The target is an RNA polymerase sigma factor 70 region 4 type 2 domain-containing protein from the Patescibacteria group.

Target sequence: MTNLDKAISILPEHYRKVLELRFDKKFTIHETAEYMNLEMVAVRNLQYRALKELNQVLAELHRANAISKKYS

Starting antibody Fv, numbered sequentially along each chain: VH: EVHLQQSGPELVKPGASVKMSCKTSGYIPPGSYVHWMKQSHGKSLEWIGGIELLGGDATYNQKFKVRATLTVGRSSSTAYMDLRSLTSEDSAVYYCVRPGQPGVSGMDVWGAGTTVTVSS VL: DIVLTQSPGSLTVSLGQRATISCRASESLKDSRLELLHWYQQKPGQSPKLLIYRASNLAFGIPARFNGSGSGTDFALTINPVEADDVATYFCQQSYSDVRTFGGGTKLEIK

In silico complex, binder last:
């Protein structure tokens, strides 16, 4: 399980869902809005917040790995 | 089940403001929007804007942006539209609308409309 | 803004006949496999009612005699057979843009 896979798995469900549809399934913004029953602007906002949270979690995992490597 | 209850008719003078309400009942899913439409007598509809019920984020048709303000009440169950600097061209029925069911991209839940009459 | 042009402006048909209403968009409403054009019925003194979503899908509770078709820039609503209850004005509407726009409407009357 990669750090990316781990980080995605611990996101809130709505964040994880939008990232899966957009990047894993390659849905357009229109297709994602349709599937989630959301407005396009809401999908764009949700995606922005999901990516921001993902980046924060990835940064934490990278810091944890760096600490573990230093003391192993 | 979603229902939209709109405030009653308004008779106002040119230059005045009007604030109308749209109370939604039923479950409000995260990211749900209420939209506002204008229909002048005998004409088609124009989209004014939309507002997210839980977060209060609003988007506007540029045509209406200067004179229209969309807000949401503290409970997130009531949306408001404030129209300012009214002229006779603003006499219309104003609808609030939203999507009601998953997988339906059209506007399937409509309020009964608020009739605004601007008289000189 | 995306302009939707409906034709005809009004239409008079006999009971039991076919009515066809056209909607043409100033730019394509297609995104992937989605056709982001919807049809509404509005009877006098009432709010609009969703008939067809995404060009060809019947809304809940709408009779099968209503049919939507078309793709890209050219769309049609067909009512066959026309019944007395169908006297109304019909609008197309696009959701391809965040700025929603409507066609000018088509008034259906029974002869």
């Amino acid at each position: 399980m990669t750090n990316l896979d781990k980080a995605i798995s611990i996101l809130p469900e709505h964040y994880r869902k939008v990232l899966e549809l957009r990047f894993d399934k390659k849905f357009t913004i229109h297709e994602t809005a349709e599937y989630m029953n959301l407005e396009m602007v809401a999908v764009r906002n949700l995606q922005y917040r999901a990516l921001k949270e993902l980046n924060q979690v990835l940064a934490e995992l990278h810091r944890a790995n760096a600490i573990s490597k230093k003391y192993s | 089940e979603v229902h939209l209850q709109q405030s009653g008719p308004e008779l106002v003078k040119p230059g005045a403001s009007v604030k109308m309400s749209c109370k939604t009942s039923g479950y409000i899913p995260p990211g749900s929007y209420v939209h506002w439409m204008k229909q002048s007598h005998g004409k088609s509809l124009e989209w004014i804007g939309g507002i997210e019920l839980l977060g209060g984020d609003a988007t506007y048709n540029q045509k209406f942006k200067v004179r229209a303000t969309l807000t949401v009440g503290r409970s997130s169950s009531t949306a408001y539209m404030d129209l300012r600097s009214l002229t006779s061209e603003d006499s219309a029925v104003y609808y609030c609308v939203r999507p009601g069911q998953p997988g339906v991209s059209g506007m399937d839940v409509w309020g009964a409309g608020t009739t605004v009459t601007v008289s000189s | 803004d995306i302009v939707l042009t409906q034709s005809p402006g009004s239409l008079t048909v006999s009971l039991g006949q076919r009515a066809t209403i056209s909607c043409r968009a100033s730019e394509s409403l297609k995104d992937s496999r989605l056709e982001l054009l919807h049809w509404y019925q509005q009877k006098p003194g009432q709010s609009p009612k969703l008939l067809i979503y995404r060009a060809s899908n019947l809304a809940f509770g709408i009779p099968a005699r209503f049919n939507g078709s078309g793709s890209g820039t050219d769309f049609a609503l067909t009512i066959n057979p026309v019944e007395a209850d169908d006297v109304a004005t019909y609008f197309c509407q696009q959701s391809y843009s965040d700025v929603r726009t409507f066609g000018g409407g088509t008034k259906l009357e029974i002869k």

All structures and outcomes here are computed predictions rather than measurements, and real binding may differ.

Q: What happens with light R100K, which exchanges one positive side chain for another in CDR-L3?

A: Predicted binding is improved, and this variant becomes the current lead. Light Arg100 forms a salt bridge with target Glu39, and lysine does the same. Either positive group suits this acidic partner, so the contacts do not explain why lysine is preferred here.

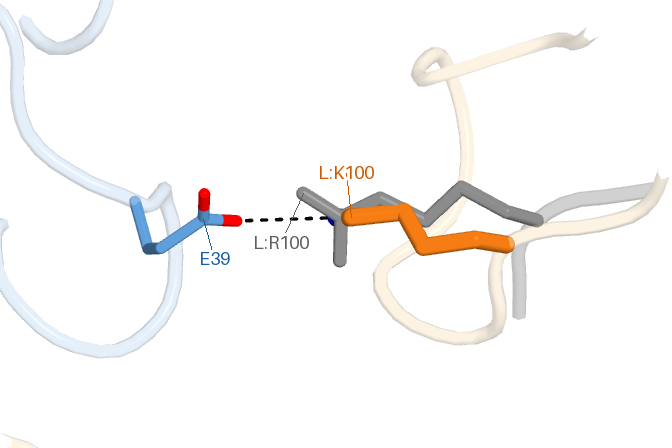
Light R100K beside target Glu39, with the old side chain in gray, the new one in orange and the target in blue. Only one of the repeated predictions is pictured each time, with dashes for its possible hydrogen bonds; the description keeps to bonds found in a majority of the models.

Q: How does the lead respond to heavy Y33W in CDR-H1, with light L34F and L36I in CDR-L1?

A: It is predicted to bind far worse, so the substitutions are dropped. In the lead, heavy Tyr33 rests against target Glu39 and Val41, light Leu34 against target His30, Glu31 and Glu34, and light Leu36 against target His30. The variant cannot be placed reliably on the target. Larger rings or altered branching may fit poorly, but no single substitution can be blamed.

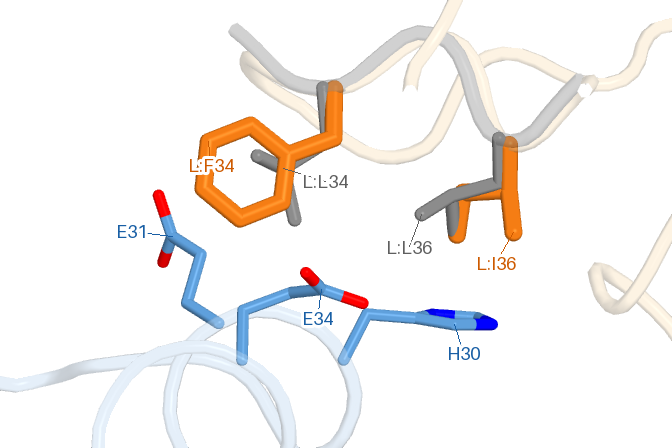
Light L34F and L36I laid onto the earlier design's pose, near target His30, Glu31 and Glu34.

Q: What about heavy L54Y in CDR-H2 together with light S32R in CDR-L1?

A: The pair comes out ahead in the prediction and is carried forward. Light Ser32 hydrogen-bonds to target Glu31. Arginine turns this into a salt bridge, lies against target Thr28 and reaches the backbone of target Lys26 with a hydrogen bond, although light Asp31 loses its bond to target His30. Heavy position 54 has no consistent contact before or after, making the arginine the likelier contributor, though it is not tested alone.

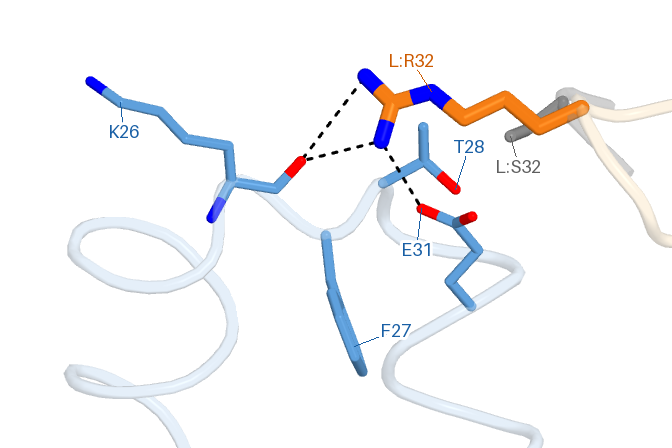
Light S32R with target Lys26, Phe27, Thr28 and Glu31.

Q: What follows from heavy P102G in CDR-H3, light D31S in CDR-L1 and the reversion light K100R?

A: Predicted affinity increases, and all three enter the current lead. Heavy Pro102 only grazes target Asn37, whereas the more flexible glycine bonds to it through the backbone. Neighbouring heavy Gln101 now settles against target Glu34 and Asn37 and hydrogen-bonds to the former's backbone. Some contacts go, including the bond from heavy Ser105 to target Glu34.

Light Ser31 keeps the aspartate's hydrogen bond to target Thr28, adds one to target His30 and removes a negative charge near target Glu31. Light Arg100 maintains the bridge to target Glu39. A better seated loop and reduced repulsion are both plausible causes.

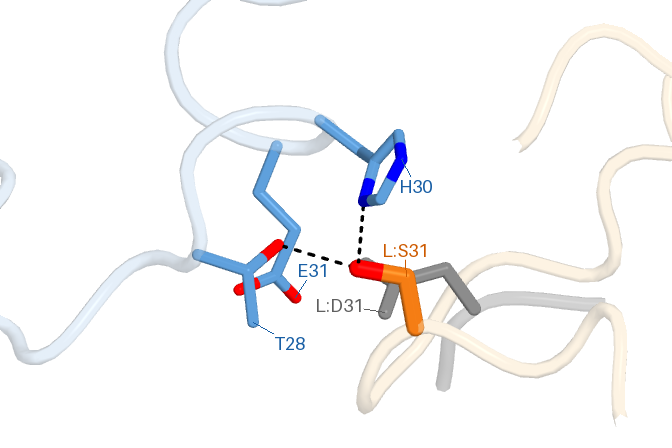
Light D31S with target Thr28, His30 and Glu31.

Q: What does light R100Y do on its own?

A: Predicted binding is greatly reduced, and arginine stays. Tyrosine hydrogen-bonds to target Glu39 but cannot form the salt bridge. Elsewhere, heavy Gln101 loses hold of target Glu34, and light Arg33 loses its backbone bond to target Glu31. Since arginine and lysine both serve in leads, positive charge appears to be what matters at this position.

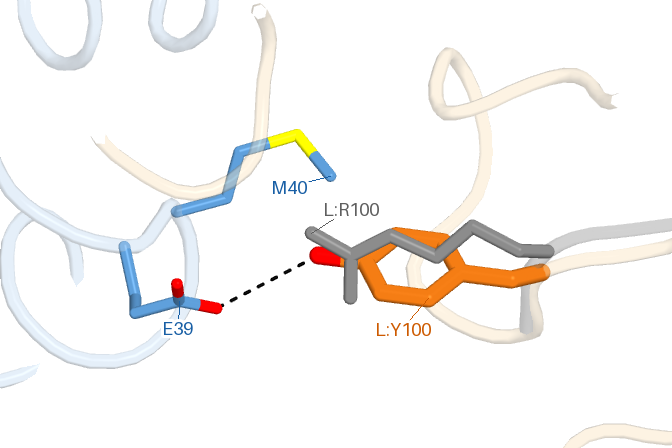
Light R100Y beside target Glu39 and Met40.

Q: How do light R33F in CDR-L1 and light S95E in CDR-L3 fare?

A: The variant is far inferior by the score and is set aside. Light Arg33 holds target Glu31 through a salt bridge, packing and a backbone hydrogen bond, while phenylalanine hardly reaches it. Light position 95 only skims target His30 and Met40 with either residue. Heavy Gln101 also disengages. The lost charge pair is a likely cost, and adding glutamate near an acidic surface may be another.

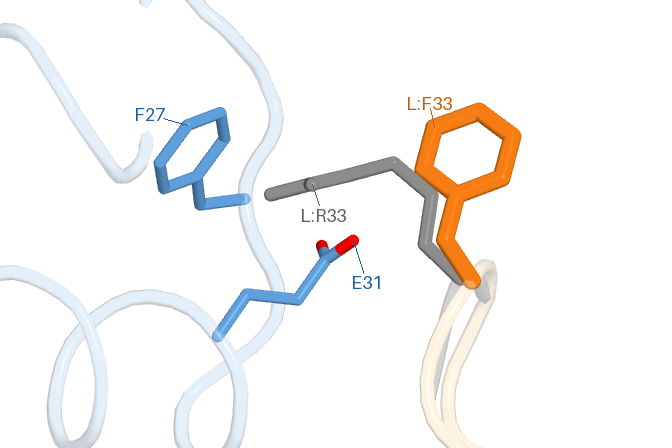
Light R33F beside target Phe27 and Glu31.

Q: What if heavy G102Y is paired with light Y96F in CDR-L3?

A: Predicted affinity decreases sharply, and the lead stands. Heavy Tyr102 leans on target Met36, but the glycine's backbone bond to target Asn37 disappears, along with the contacts of heavy Gln101. Light Phe96 preserves the tyrosine's backbone bond and packing with target His30. This points toward the heavy loop, where a bulky residue may disturb a shape that glycine permits.

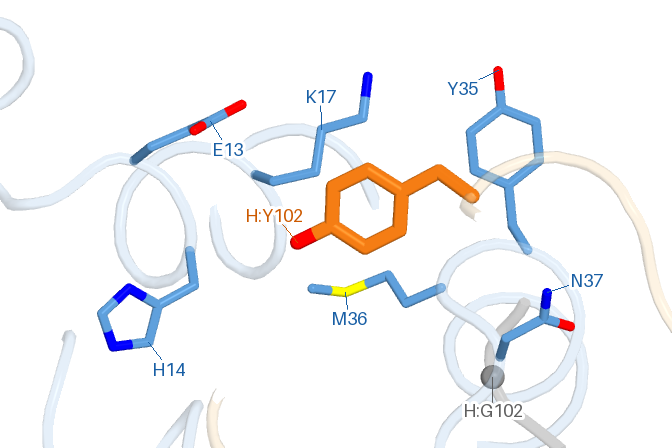
Heavy G102Y with the old binder laid onto the new pose, near target residues including Tyr35, Met36 and Asn37.

Q: Where do heavy Y33H and light R32N leave the design?

A: Predicted binding is essentially unchanged, so the current lead is retained. Heavy His33 lies against target Glu39 as tyrosine does. Light Asn32 replaces the salt bridge to target Glu31 with a hydrogen bond and also touches target Thr28. Unless the effects cancel, a smaller ring and a neutral polar partner seem adequate at these sites.

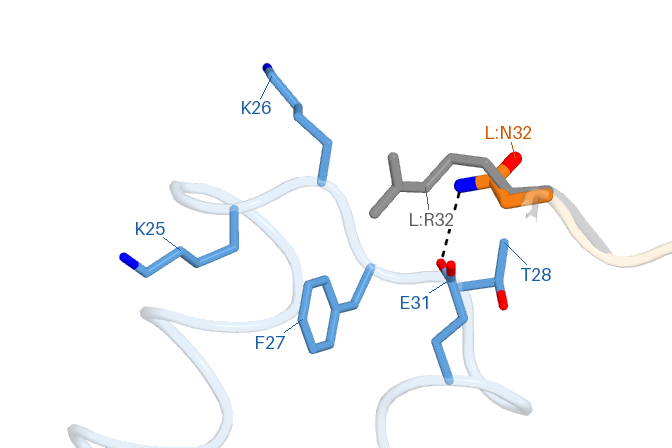
Light R32N with target Lys25, Lys26, Phe27, Thr28 and Glu31.

Q: What is the effect of light R32W with light D98E in CDR-L3?

A: This variant falls far behind in the prediction and is not kept. In the lead, light Arg32 pairs with target Glu31 and light Asp98 with target Arg44. Tryptophan exchanges charge for bulk, while glutamate keeps its charge but extends the reach. Either could upset the fit, but no dependable complex emerges to show how.

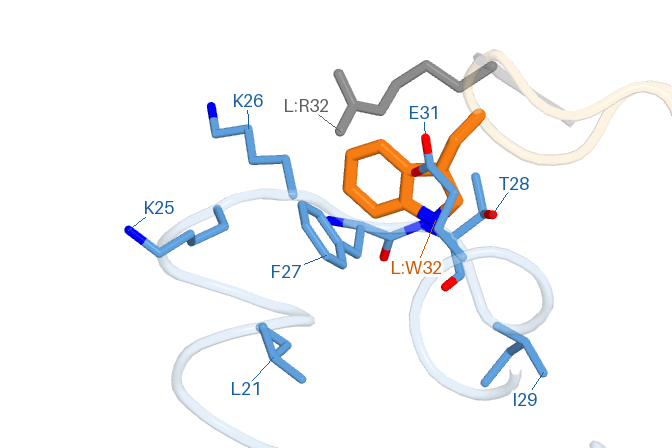
Light R32W laid onto the earlier design's pose, near target residues including Lys26, Thr28 and Glu31.

Q: And heavy S105P in CDR-H3, combined with light S31W and Y96F?

A: The combination is predicted to bind much worse and is discarded. Its position on the target is uncertain, leaving only the old contacts as a guide. Tryptophan may crowd the spot where light Ser31 bonds to target Thr28 and His30. Heavy Ser105 scarcely meets target Glu34, but proline could reshape its loop. Light Phe96 retains the contacts with target His30 in an earlier variant, so it is a less obvious suspect.

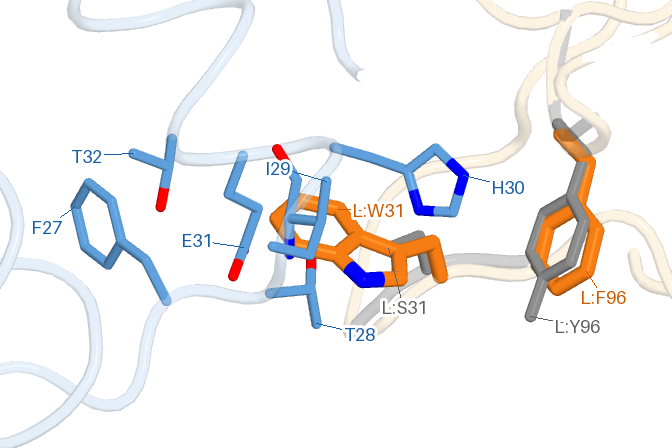
Light S31W and Y96F laid onto the earlier design's pose, with target Phe27 through Thr32.

Q: What comes of heavy T59W in CDR-H2 and light Y96S?

A: The variant is about level in the prediction, and the lead stays. Heavy Trp59 keeps the threonine's contact with target Val41 and extends to target Glu39. Light Ser96 loses the ring's packing against target His30 but retains the backbone hydrogen bond, which needs no particular side chain. Both sites may be tolerant, or a gain may offset a loss.

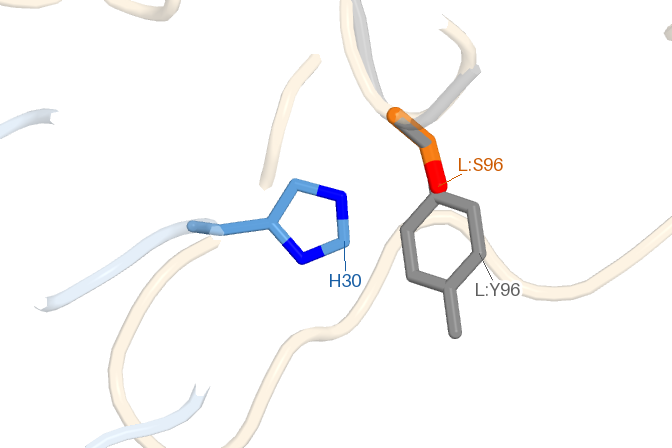
Light Y96S beside target His30.

Q: How does the design take heavy T59S with heavy G103Q in CDR-H3?

A: Predicted binding is strongly reduced, and neither is adopted. Lacking threonine's methyl group, heavy Ser59 no longer holds contact with target Val41. Heavy Gly103 just brushes target Glu39, and glutamine finds no lasting partner. Heavy Gln101 also leaves target Glu34 and Asn37. Lost packing, an altered loop or both could be responsible.

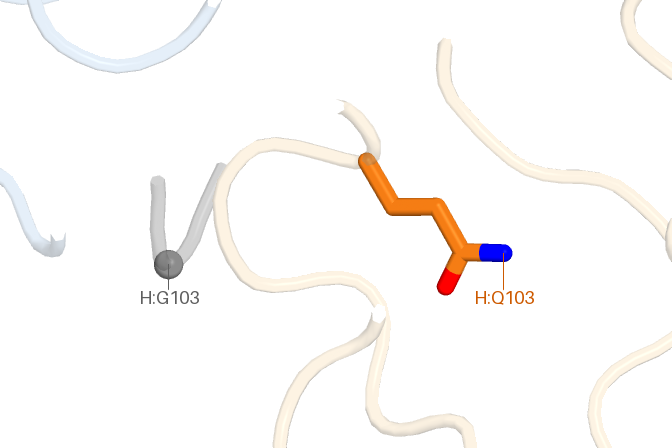
Heavy G103Q with the old binder laid onto the new pose and no target residue close enough to draw.

Q: What happens with light L34I and Y96E?

A: By the score, the variant is much inferior, so the lead remains. Light Ile34 still sits against target His30 and Glu31, and light Glu96 keeps the backbone bond and packing with target His30. These local contacts do not explain the drop. Farther away, heavy Gln101 loses its bond to target Glu34 and its contact with target Asn37. The added negative charge may also be unwelcome on this acidic face.

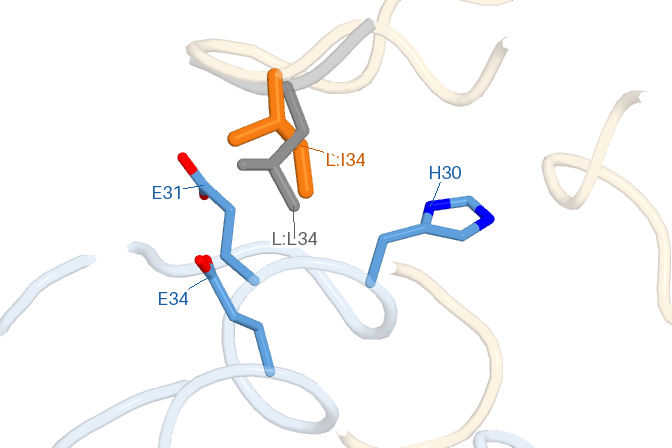
Light L34I with target His30, Glu31 and Glu34.

Q: What do light R33Y, L36N and R100Y do together?

A: Predicted affinity decreases steeply, and the set is dropped. No trustworthy arrangement of the complex is found. The tyrosines remove the charges that pair with target Glu31 and Glu39, and asparagine puts a polar group where light Leu36 meets target His30. Light R100Y is already very costly alone, so the share of the other two is unknown.

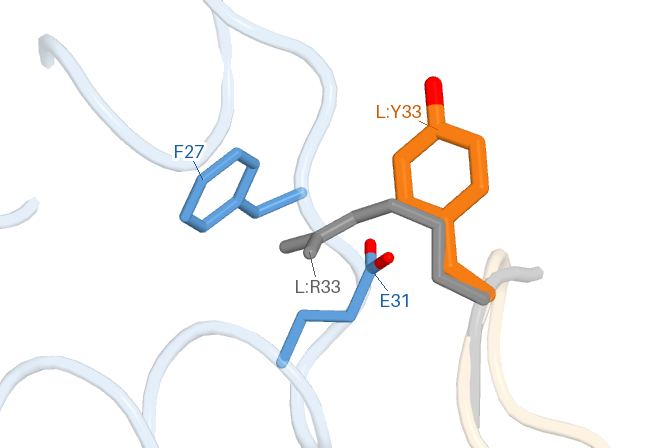
Light R33Y laid onto the earlier design's pose, near target Phe27 and Glu31.

Q: How about heavy Y33N with light R32G and L36G?

A: The variant comes out far behind in the prediction, leaving the lead in place. The smaller residues give up most or all of the original contacts with target Glu39, Glu31 and His30, respectively. The binder shifts, and CDR-H3 finds new contacts with target Glu34 and Asn37. However, heavy His35 loses its hydrogen bond to target Glu39, heavy Thr59 leaves target Val41, and heavy Gln101 loses its bond. The removed side chains probably help hold the orientation collectively.

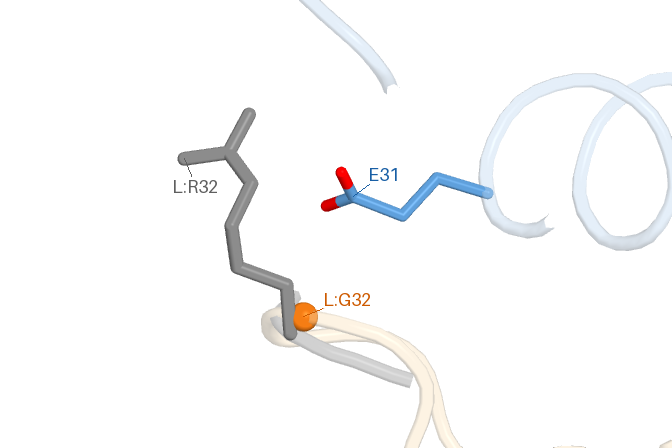
Light R32G near target Glu31, with the old binder laid onto the new pose.

Q: What results from heavy P99R and G102P in CDR-H3, plus light R32G?

A: It is predicted to bind worse and is not carried forward. Heavy Pro99 makes little contact, whereas arginine gains a salt bridge to target Glu34 and a hydrogen bond to target Asn37. Against that, heavy Pro102 loses the backbone bond to target Asn37, heavy Gln101 disengages, and light Gly32 forfeits the bridge to target Glu31. The new interactions apparently fail to cover these losses.

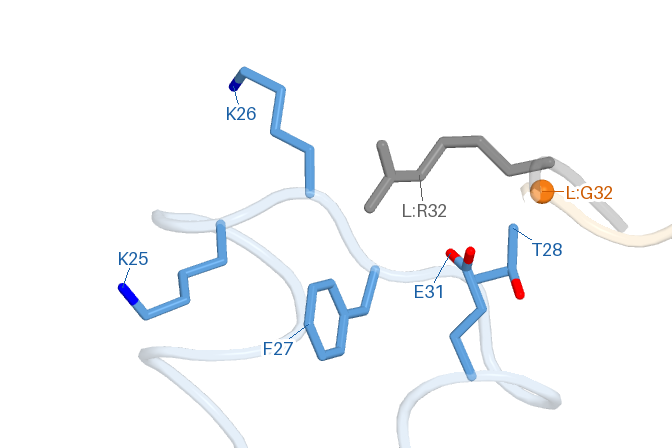
Light R32G with target Lys25, Lys26, Phe27, Thr28 and Glu31.

Q: How do heavy T59I, light R33K and light S95N compare with the lead?

A: Predicted binding is reduced, and the lead is kept. Heavy Ile59 still contacts target Val41, and light Asn95, like serine, is marginal to target His30 and Met40. The clearest change is that light Lys33 loses the arginine's salt bridge, backbone bond and close packing with target Glu31. This suggests that arginine's reach and shape matter here as well as its charge.

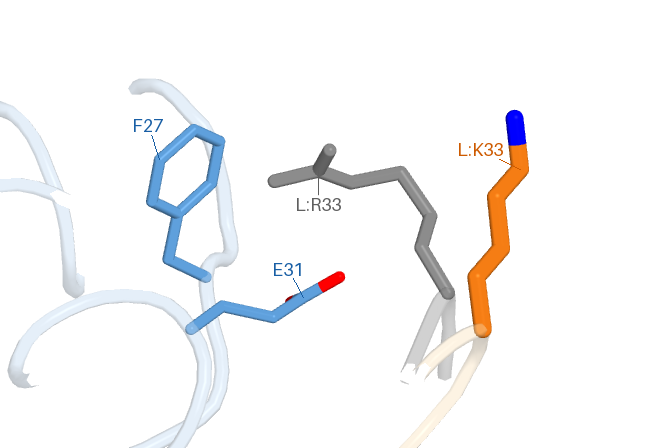
Light R33K beside target Phe27 and Glu31.

The best design overall is the fourth variant, which is predicted to bind far better than the start and has a confidently modelled interface. It carries heavy L54Y and P102G and light D31S and S32R, with light position 100 back at arginine.

Final sequence: VH: EVHLQQSGPELVKPGASVKMSCKTSGYIPPGSYVHWMKQSHGKSLEWIGGIELYGGDATYNQKFKVRATLTVGRSSSTAYMDLRSLTSEDSAVYYCVRPGQGGVSGMDVWGAGTTVTVSS VL: DIVLTQSPGSLTVSLGQRATISCRASESLKSRRLELLHWYQQKPGQSPKLLIYRASNLAFGIPARFNGSGSGTDFALTINPVEADDVATYFCQQSYSDVRTFGGGTKLEIK

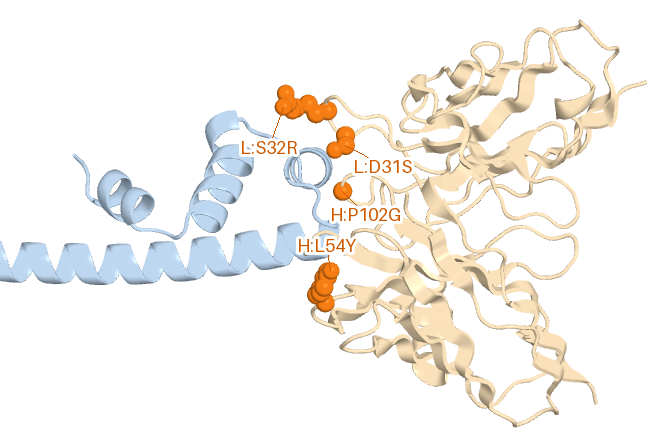
The whole final complex, with the target in pale blue, the binder in pale orange and side chains that differ from the start as orange spheres.

The predictions favor a binder that meets this largely acidic site with complementary charges. Target Glu39 calls for arginine or lysine at light 100, supported by heavy His35 and a ring such as tyrosine or histidine at heavy 33. Target Glu31 is best served by arginine at light 33 and a polar partner, arginine or asparagine, at light 32. Light Asp98 supplies the opposite charge for target Arg44.

Around target His30, they favor a small, neutral hydrogen-bonding residue at light 31, leucines at light 34 and 36, and a backbone bond from light 96. Heavy 59 appears to need enough bulk to reach target Val41. Glycine at heavy 102, and perhaps 103, seems to let heavy Gln101 settle against target Glu34 and Asn37, an arrangement lost in many poorer variants.

The changes to avoid are removing the positive charge at light 33 or 100, crowding CDR-L1 with large rings, stiffening or enlarging the glycines of CDR-H3, and trimming contact residues to glycine. Only light 100 is tested in isolation, so the other preferences are inferred from combined substitutions.